Scientist: The target is a recombinase family protein from Pseudomonadota. Its sequence: MAIFGYGRVSTAQQDTENQRLELEQAGWTFDFWFTDVVSGKTPAMQRKAFSELLGKIRDDETLVVAKLDRLGRDAIDVLQTVRVLSDRGIRVIIHQLGNTDLTSAVGKLLLSMLAAVAEMERDLLIERTQAGLTRAKAEGRKLG
The starting binder, our first template: SRRLIRLFRELIEEARRNPGDDAEAEEWWSIVEDLLAFAAEHLGEDNPVIQEIRELVRRHRSQ

Co-folded model of the target and the binder:
Amino acid sequence: MAIFGYGRVSTAQQDTENQRLELEQAGWTFDFWFTDVVSGKTPAMQRKAFSELLGKIRDDETLVVAKLDRLGRDAIDVLQTVRVLSDRGIRVIIHQLGNTDLTSAVGKLLLSMLAAVAEMERDLLIERTQAGLTRAKAEGRKLG
Amino acid sequence: SRRLIRLFRELIEEARRNPGDDAEAEEWWSIVEDLLAFAAEHLGEDNPVIQEIRELVRRHRSQ
């Protein structure tokens, strides 16, 4: 049963070795450590090292990340990523959330909050699109 | 919207039920603060729901 760690930084100078060392000093021992140097706006499934990790990690194994934003670009992406991992029987631990196991009963409450945030993100996007479309229609009529 | 406020209230009540051990209480409040920061980043700092939750946390985290 292996313990995987994953780190993400936006630039190469934001050394991922320091992320690993911080987690190790907090008591984690990693069998495998994967890192990406990509923007946080990159969907999780499009990140090269994260995809390689998903191909290697097996059920009953553990994935540890420092923060939620390592698992996706937004609330929707993080929720989808956790669902994929949970469906495969992989434990997901978020260190800065008190080492909360997102597959546990406490994790269900945190996932409900994540789902609520994702729903509101979607609603805000719809509202902005509707307002923009309404304004475009009004301006289009005046162009004639 | 009211669902997110209710969920944060449930977390705050859980944080307040960790008496006696200041380190454990601070860990729960850190979780609440981290979740609020995540929500604010994705919904906007000026979102009325975020501002309401921020005030709720501030009021209940008092000494």
Every structure and binding effect discussed here is computed, not measured, and may turn out to be mistaken. The first design makes two substitutions, F8Y on helix 1 and L35Y on helix 2. How does it fare?

Colleague: It is less likely to bind, by the model, so the template stays. In the template, the binder's F8 rests against target M113, and L35 sits among target L97, L110 and M113. The model finds no pose it trusts for the variant, so the new contacts can't be read. Both changes add a hydroxyl to a greasy setting, which may cost something, but the pair can't be split.

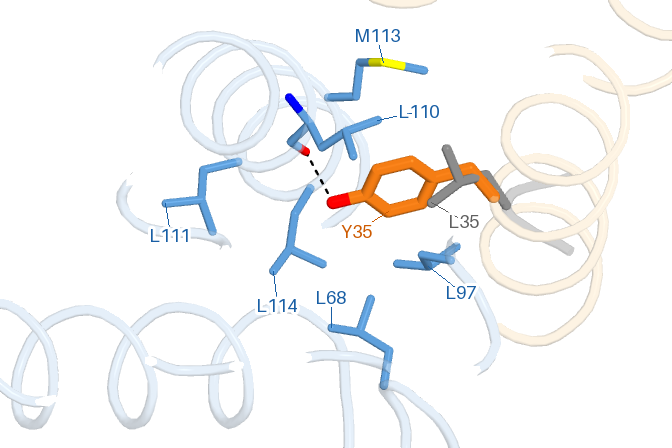
Close-up of L35Y near target L97, L110 and M113, with the old side chain gray, the new one orange and the target's residues blue. Only one of the repeated predictions is pictured each time, with dashes for its possible hydrogen bonds; the text counts only contacts that most of the models share.

Scientist: Next is E27M, at the start of helix 2.

Colleague: It is about as likely to bind, by the model, and the template is kept. E27 has only a marginal contact with target G98, and M27 has no lasting contact with the target at all. With so little there to lose, a flat result is plausible.

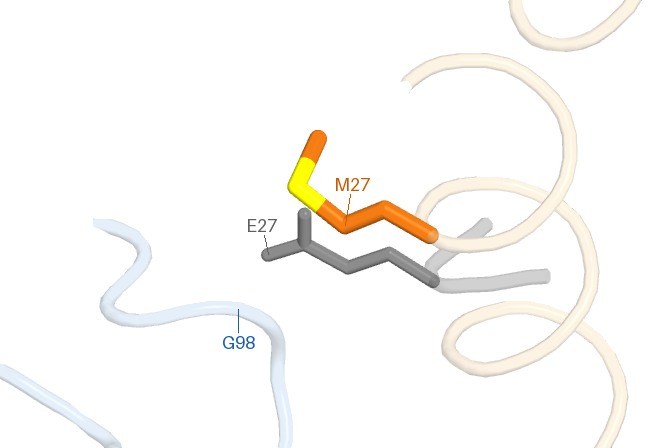
Close-up of E27M beside target G98.

Scientist: What about F38P, in the middle of helix 2?

Colleague: It is much less likely to bind, by the model, so the template stands. F38 fills a space between target L68, A75 and L114. P38 gives no trustworthy pose. Proline tends to break helices, and it is also far smaller than phenylalanine, so the likely cost is both shape and greasy contact.

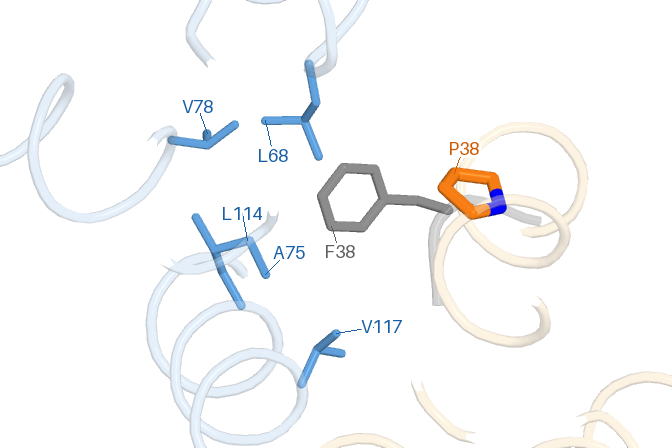
Close-up of F38P, laid onto the earlier design's pose, near target L68, A75 and L114.

Scientist: Now two substitutions on helix 2 together, L35F and L43K.

Colleague: This design is much less likely to bind, by the model, and is not carried forward. L35 touches target L97, L110 and M113, while L43 lies against V117, M120, E121 and L124. Neither replacement has a pose the model trusts. A charged lysine could suit nearby E121 but not the greasy residues around it. Still, this pair alone doesn't say which change does the damage.

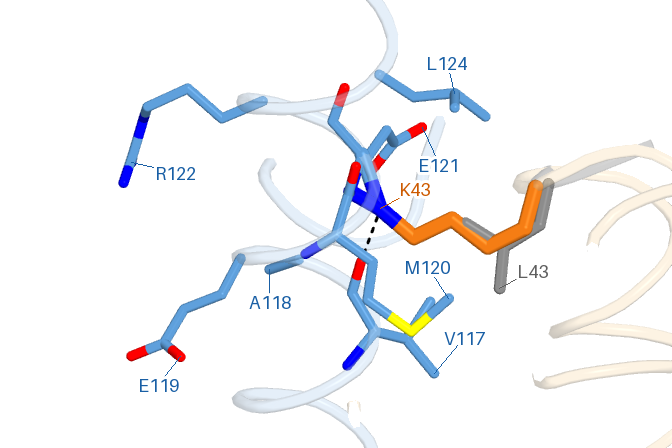
Close-up of L43K near target V117, M120, E121 and L124.

Scientist: Then take L35F by itself.

Colleague: It is more likely to bind, by the model, and F35 enters the template. F35 touches target L68, L97, M113 and L114, trading L110 for two new neighbors, and the binder's L4 also gains M113. The larger aromatic ring probably covers more of this greasy surface. It also points to L43K as the harmful half of the previous design.

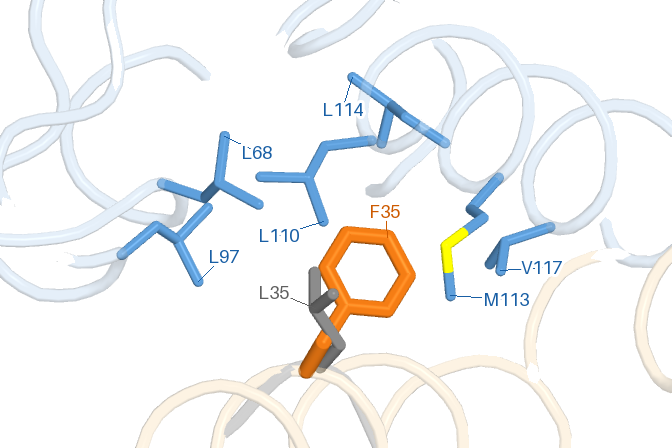
Close-up of L35F among target L68, L97, M113 and L114.

Scientist: With F35 in place, the next substitution is H42Q, further along helix 2.

Colleague: It is more likely to bind, by the model, so Q42 joins the template. H42 sits by target D74 and E121 and hydrogen-bonds to E121. Q42 gives up that bond and D74, keeps E121 and picks up V117. A lost hydrogen bond would not suggest a gain, so the contacts don't really explain this one.

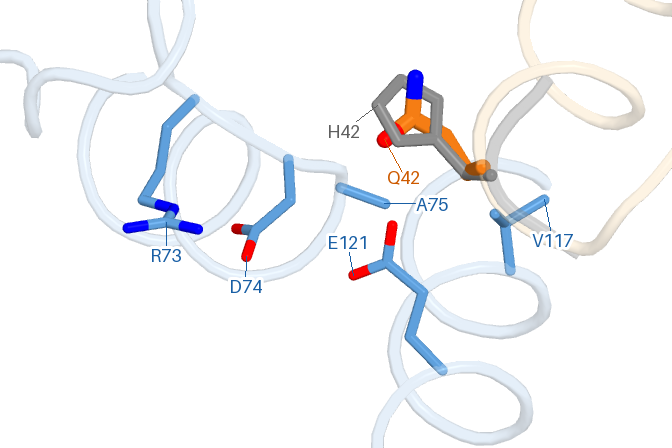
Close-up of H42Q near target D74, V117 and E121.

Scientist: Two tyrosines next: L7Y on helix 1 and Q42Y on helix 2.

Colleague: The pair is much less likely to bind, by the model, and the template is unchanged. Y7 keeps target S112 and M113 and adds L109. Y42, however, leaves V117 and E121 for D74 and A75, and the binder's D34 loses Q96. Bulky rings may disturb the fit here, though the blame can't be divided between them.

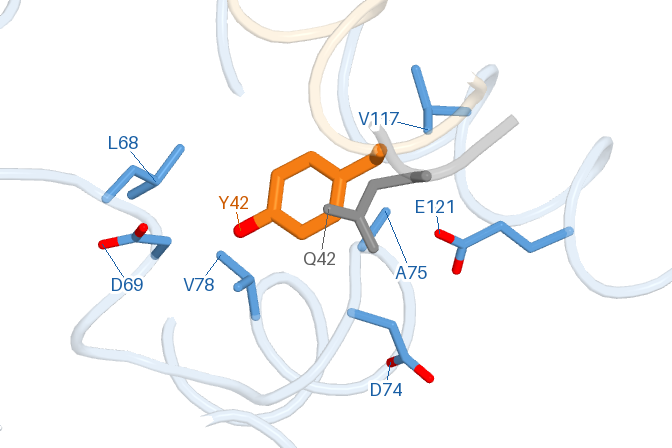
Close-up of Q42Y near target D74, A75, V117 and E121.

Scientist: Back to helix 1 for R3M.

Colleague: It is about as likely to bind, by the model, and the template is kept. R3 forms a salt bridge with target E119. M3 loses it and only grazes A116. That charge pair seems to contribute little to the prediction, perhaps because water competes for such charges at the surface.

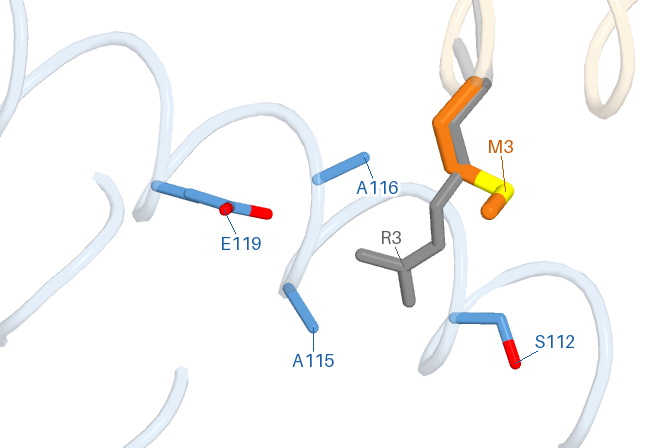
Close-up of R3M near target A116 and E119.

Scientist: Now Q42R, which puts a positive charge close to target E121.

Colleague: It is less likely to bind, by the model, so Q42 remains. R42 keeps V117 and E121 and does gain a salt bridge with E121. Meanwhile the binder's F35 loses its contact with L97. Perhaps the bigger, charged side chain disturbs the greasy packing nearby, and the new charge pair doesn't make up for it.

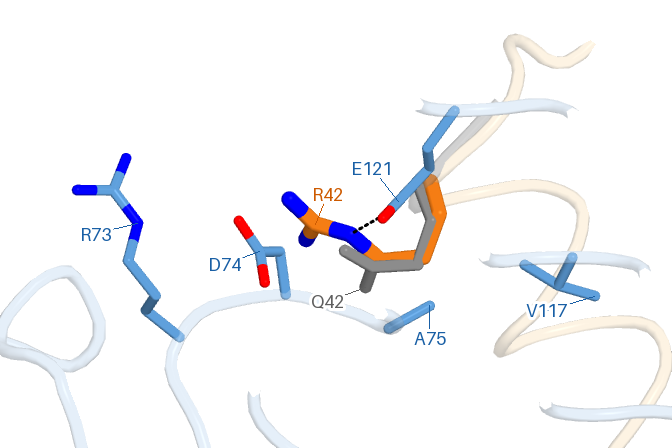
Close-up of Q42R near target V117 and E121.

Scientist: Two conservative substitutions on helix 1, R3K and E10Q?

Colleague: Together they are about as likely to bind, by the model, and the template stays put. K3 exchanges the salt bridge with target E119 for contact with A116, while Q10 stays on L109 just as E10 does. Both swaps keep a polar side chain of similar size, which fits a flat result.

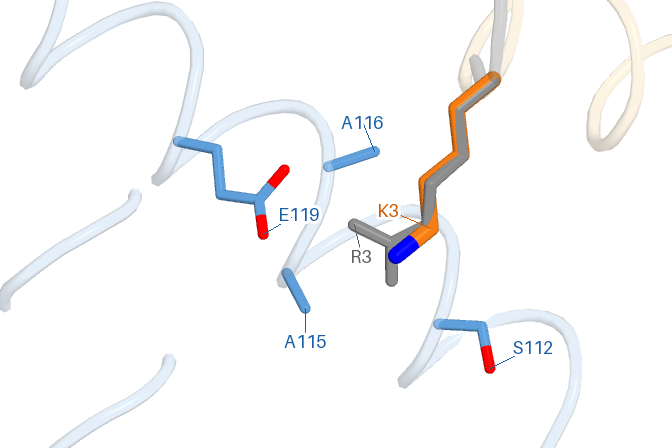
Close-up of R3K near target A116 and E119.

Scientist: What does V49I do, on helix 3?

Colleague: It is about as likely to bind, by the model, and V49 is retained. Valine and isoleucine both touch only target M120. The extra carbon reaches nothing new, so little change is unsurprising.

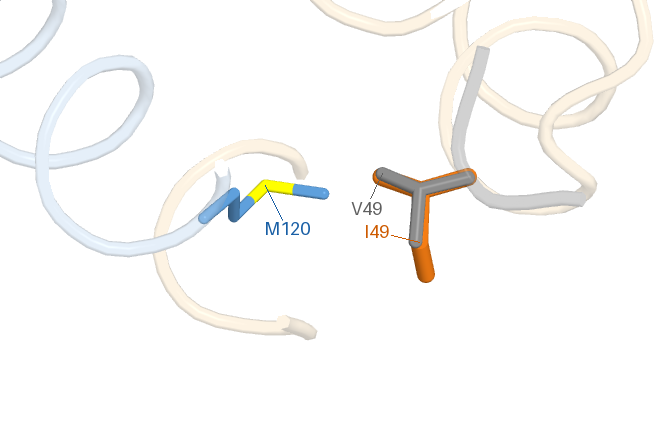
Close-up of V49I beside target M120.

Scientist: The same V49I, now combined with D34I on helix 2.

Colleague: This design is less likely to bind, by the model, and the template holds. V49I is neutral alone, so suspicion falls on D34I. I34 keeps target Q96 and adds L97, but the binder's I31 loses G98 and F35 loses L97. A greasy side chain beside polar Q96 may be a poor match, and the extra contact doesn't pay for the others.

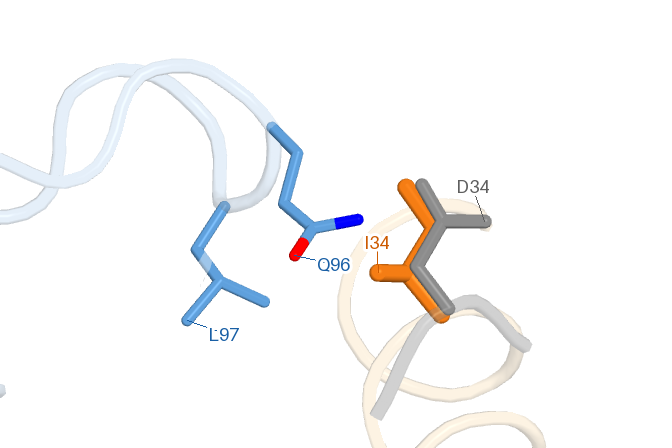
Close-up of D34I near target Q96 and L97.

Scientist: Next, L4M near the start of helix 1.

Colleague: It is less likely to bind, by the model, so L4 stays. L4 touches target M113, A116, V117 and M120, and M4 keeps all but M113. Methionine is just as greasy but more flexible, which may make it a looser fit.

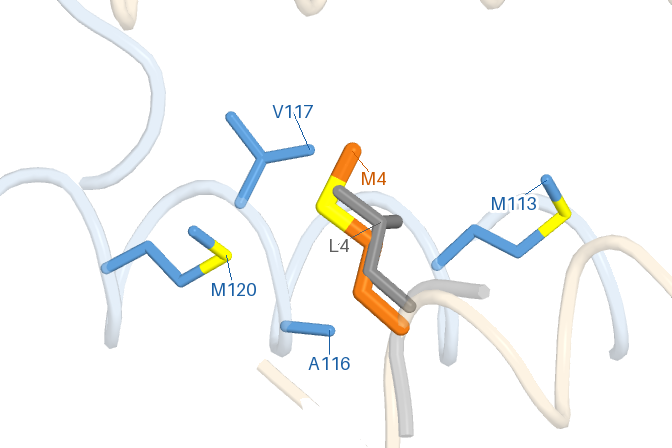
Close-up of L4M near target M113, A116, V117 and M120.

Scientist: Two more on helix 2: E27R and D34N.

Colleague: The pair is more likely to bind, by the model, and both enter the template. R27 now rests on target G98 and its side chain hydrogen-bonds to that residue's backbone. N34 stays on Q96 and its side chain bonds to the backbone there. Each swap removes a negative charge and gains a hydrogen bond, a plausible reason, but the credit has to be shared.

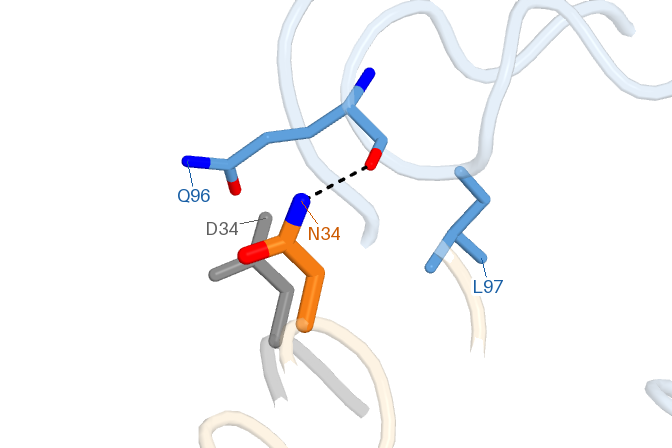
Close-up of D34N near target Q96 and L97.

Scientist: With R27 and N34 in the template, try F35M plus Q42A.

Colleague: It is about as likely to bind, by the model, so the template is kept. In the current template F35 reaches target L68, L97, L110, M113, L114 and V117; M35 holds only L68 and M113. A42 merely brushes A75, V117 and E121, and the binder's I31 loses L110. On the other side, F38 gains V78, and E41 is no longer close to the like-charged D69. So much lost contact would suggest a worse result, and the contacts don't explain why it isn't.

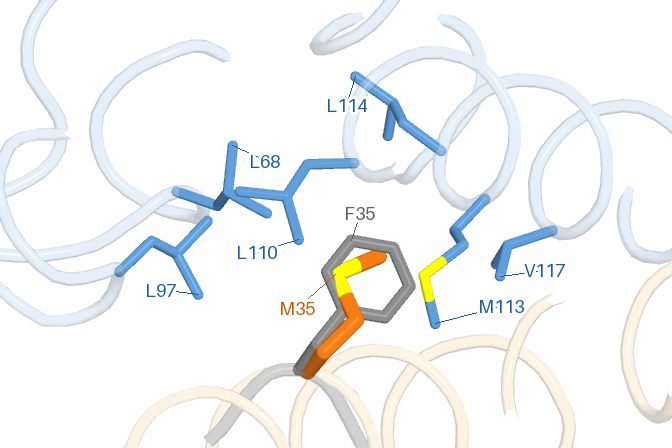
Close-up of F35M near target L68, L97, L110, M113, L114 and V117.

Scientist: On helix 1, L7I only moves a branch in the side chain.

Colleague: Yet it is much less likely to bind, by the model, and L7 stays. I7 keeps target S112 and M113 but loses L109. Around it, the binder's L4 loses M113, E10 loses L109 and R27 loses G98. Leucine and isoleucine are equally greasy, so the difference is probably one of shape.

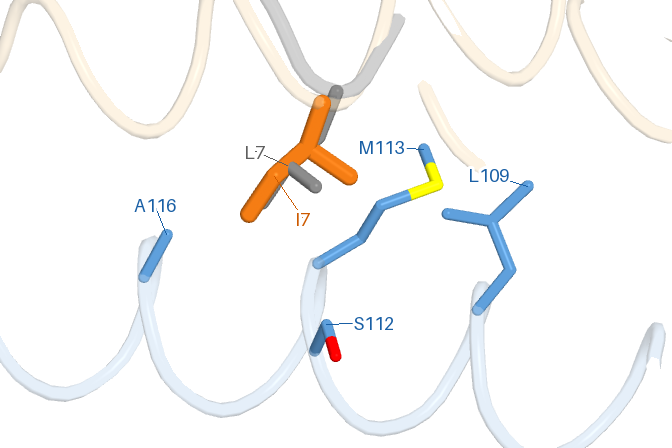
Close-up of L7I near target L109, S112 and M113.

Scientist: And F35V?

Colleague: It is less likely to bind, by the model, so F35 remains. Of six target neighbors, V35 keeps only M113. The binder's L7 also loses L109, and I31 loses G98 and L110. Valine is probably too small to fill the space the ring occupies.

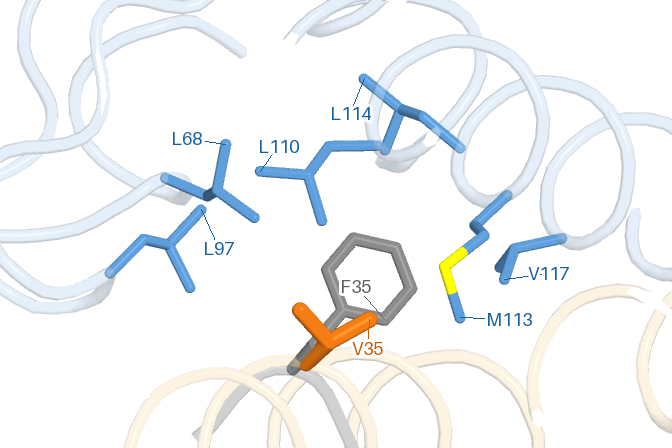
Close-up of F35V near target L68, L97, L110, M113, L114 and V117.

Scientist: Then N34Q together with F35Y.

Colleague: The pair is much less likely to bind, by the model, and the template is unchanged. Q34 still touches target Q96 and hydrogen-bonds to it, but no longer to its backbone. Y35 keeps every neighbor except V117 and adds hydrogen bonds to the backbones of L110 and L114. On paper that looks generous, so the contacts don't account for the drop, and the two substitutions can't be separated.

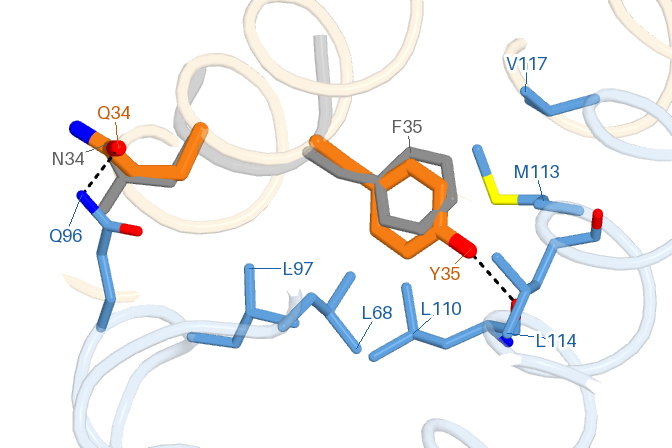
Close-up of N34Q and F35Y near target Q96, L97, L110, M113 and L114.

Scientist: So which design ends up best overall?

Colleague: The template with R27, N34, F35 and Q42, which by the model is much more likely to bind than the starting binder. Its sequence: SRRLIRLFRELIEEARRNPGDDAEAERWWSIVENFLAFAAEQLGEDNPVIQEIRELVRRHRSQ

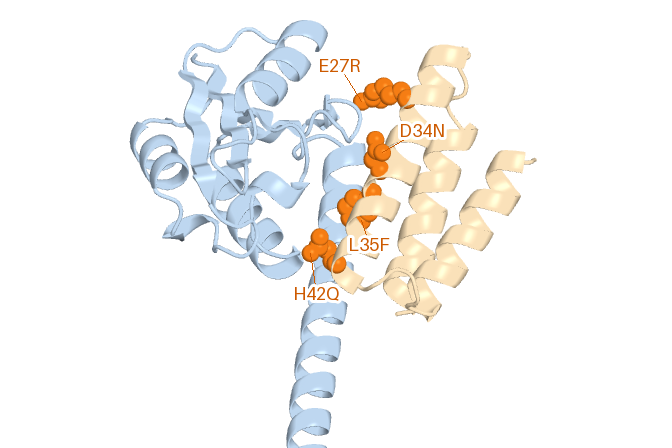
The whole final complex, with the target pale blue, the binder pale orange and the side chains that differ from the start as orange spheres.

Scientist: What does this target want from a binder, then?

Colleague: The predictions favor two helices laying greasy side chains along the target's L68, L97, L109, L110, M113, L114, V117 and M120. On helix 1, leucine is favored at 4 and 7, and position 7 looks especially sensitive to shape. On helix 2, position 35 favors phenylalanine: leucine and valine do less well, tyrosine fares badly in both pairs that include it, and methionine breaks even only alongside Q42A. F38 and L43 look best left greasy.

Scientist: And the polar positions?

Colleague: At 42, the uncharged glutamine is favored over histidine and arginine. At 27 and 34, arginine and asparagine are favored as a pair, both bonding to the target's backbone at G98 and Q96, though their separate shares are unknown. Positions 3 and 49 tolerate the changes tried.

Scientist: What is best avoided?

Colleague: Proline within helix 2, lysine at 43, and probably a greasy side chain at 34. It also seems unwise to count on an added salt bridge or hydrogen bond by itself: R42 gains one kind, Y35 the other, and neither design is predicted to improve.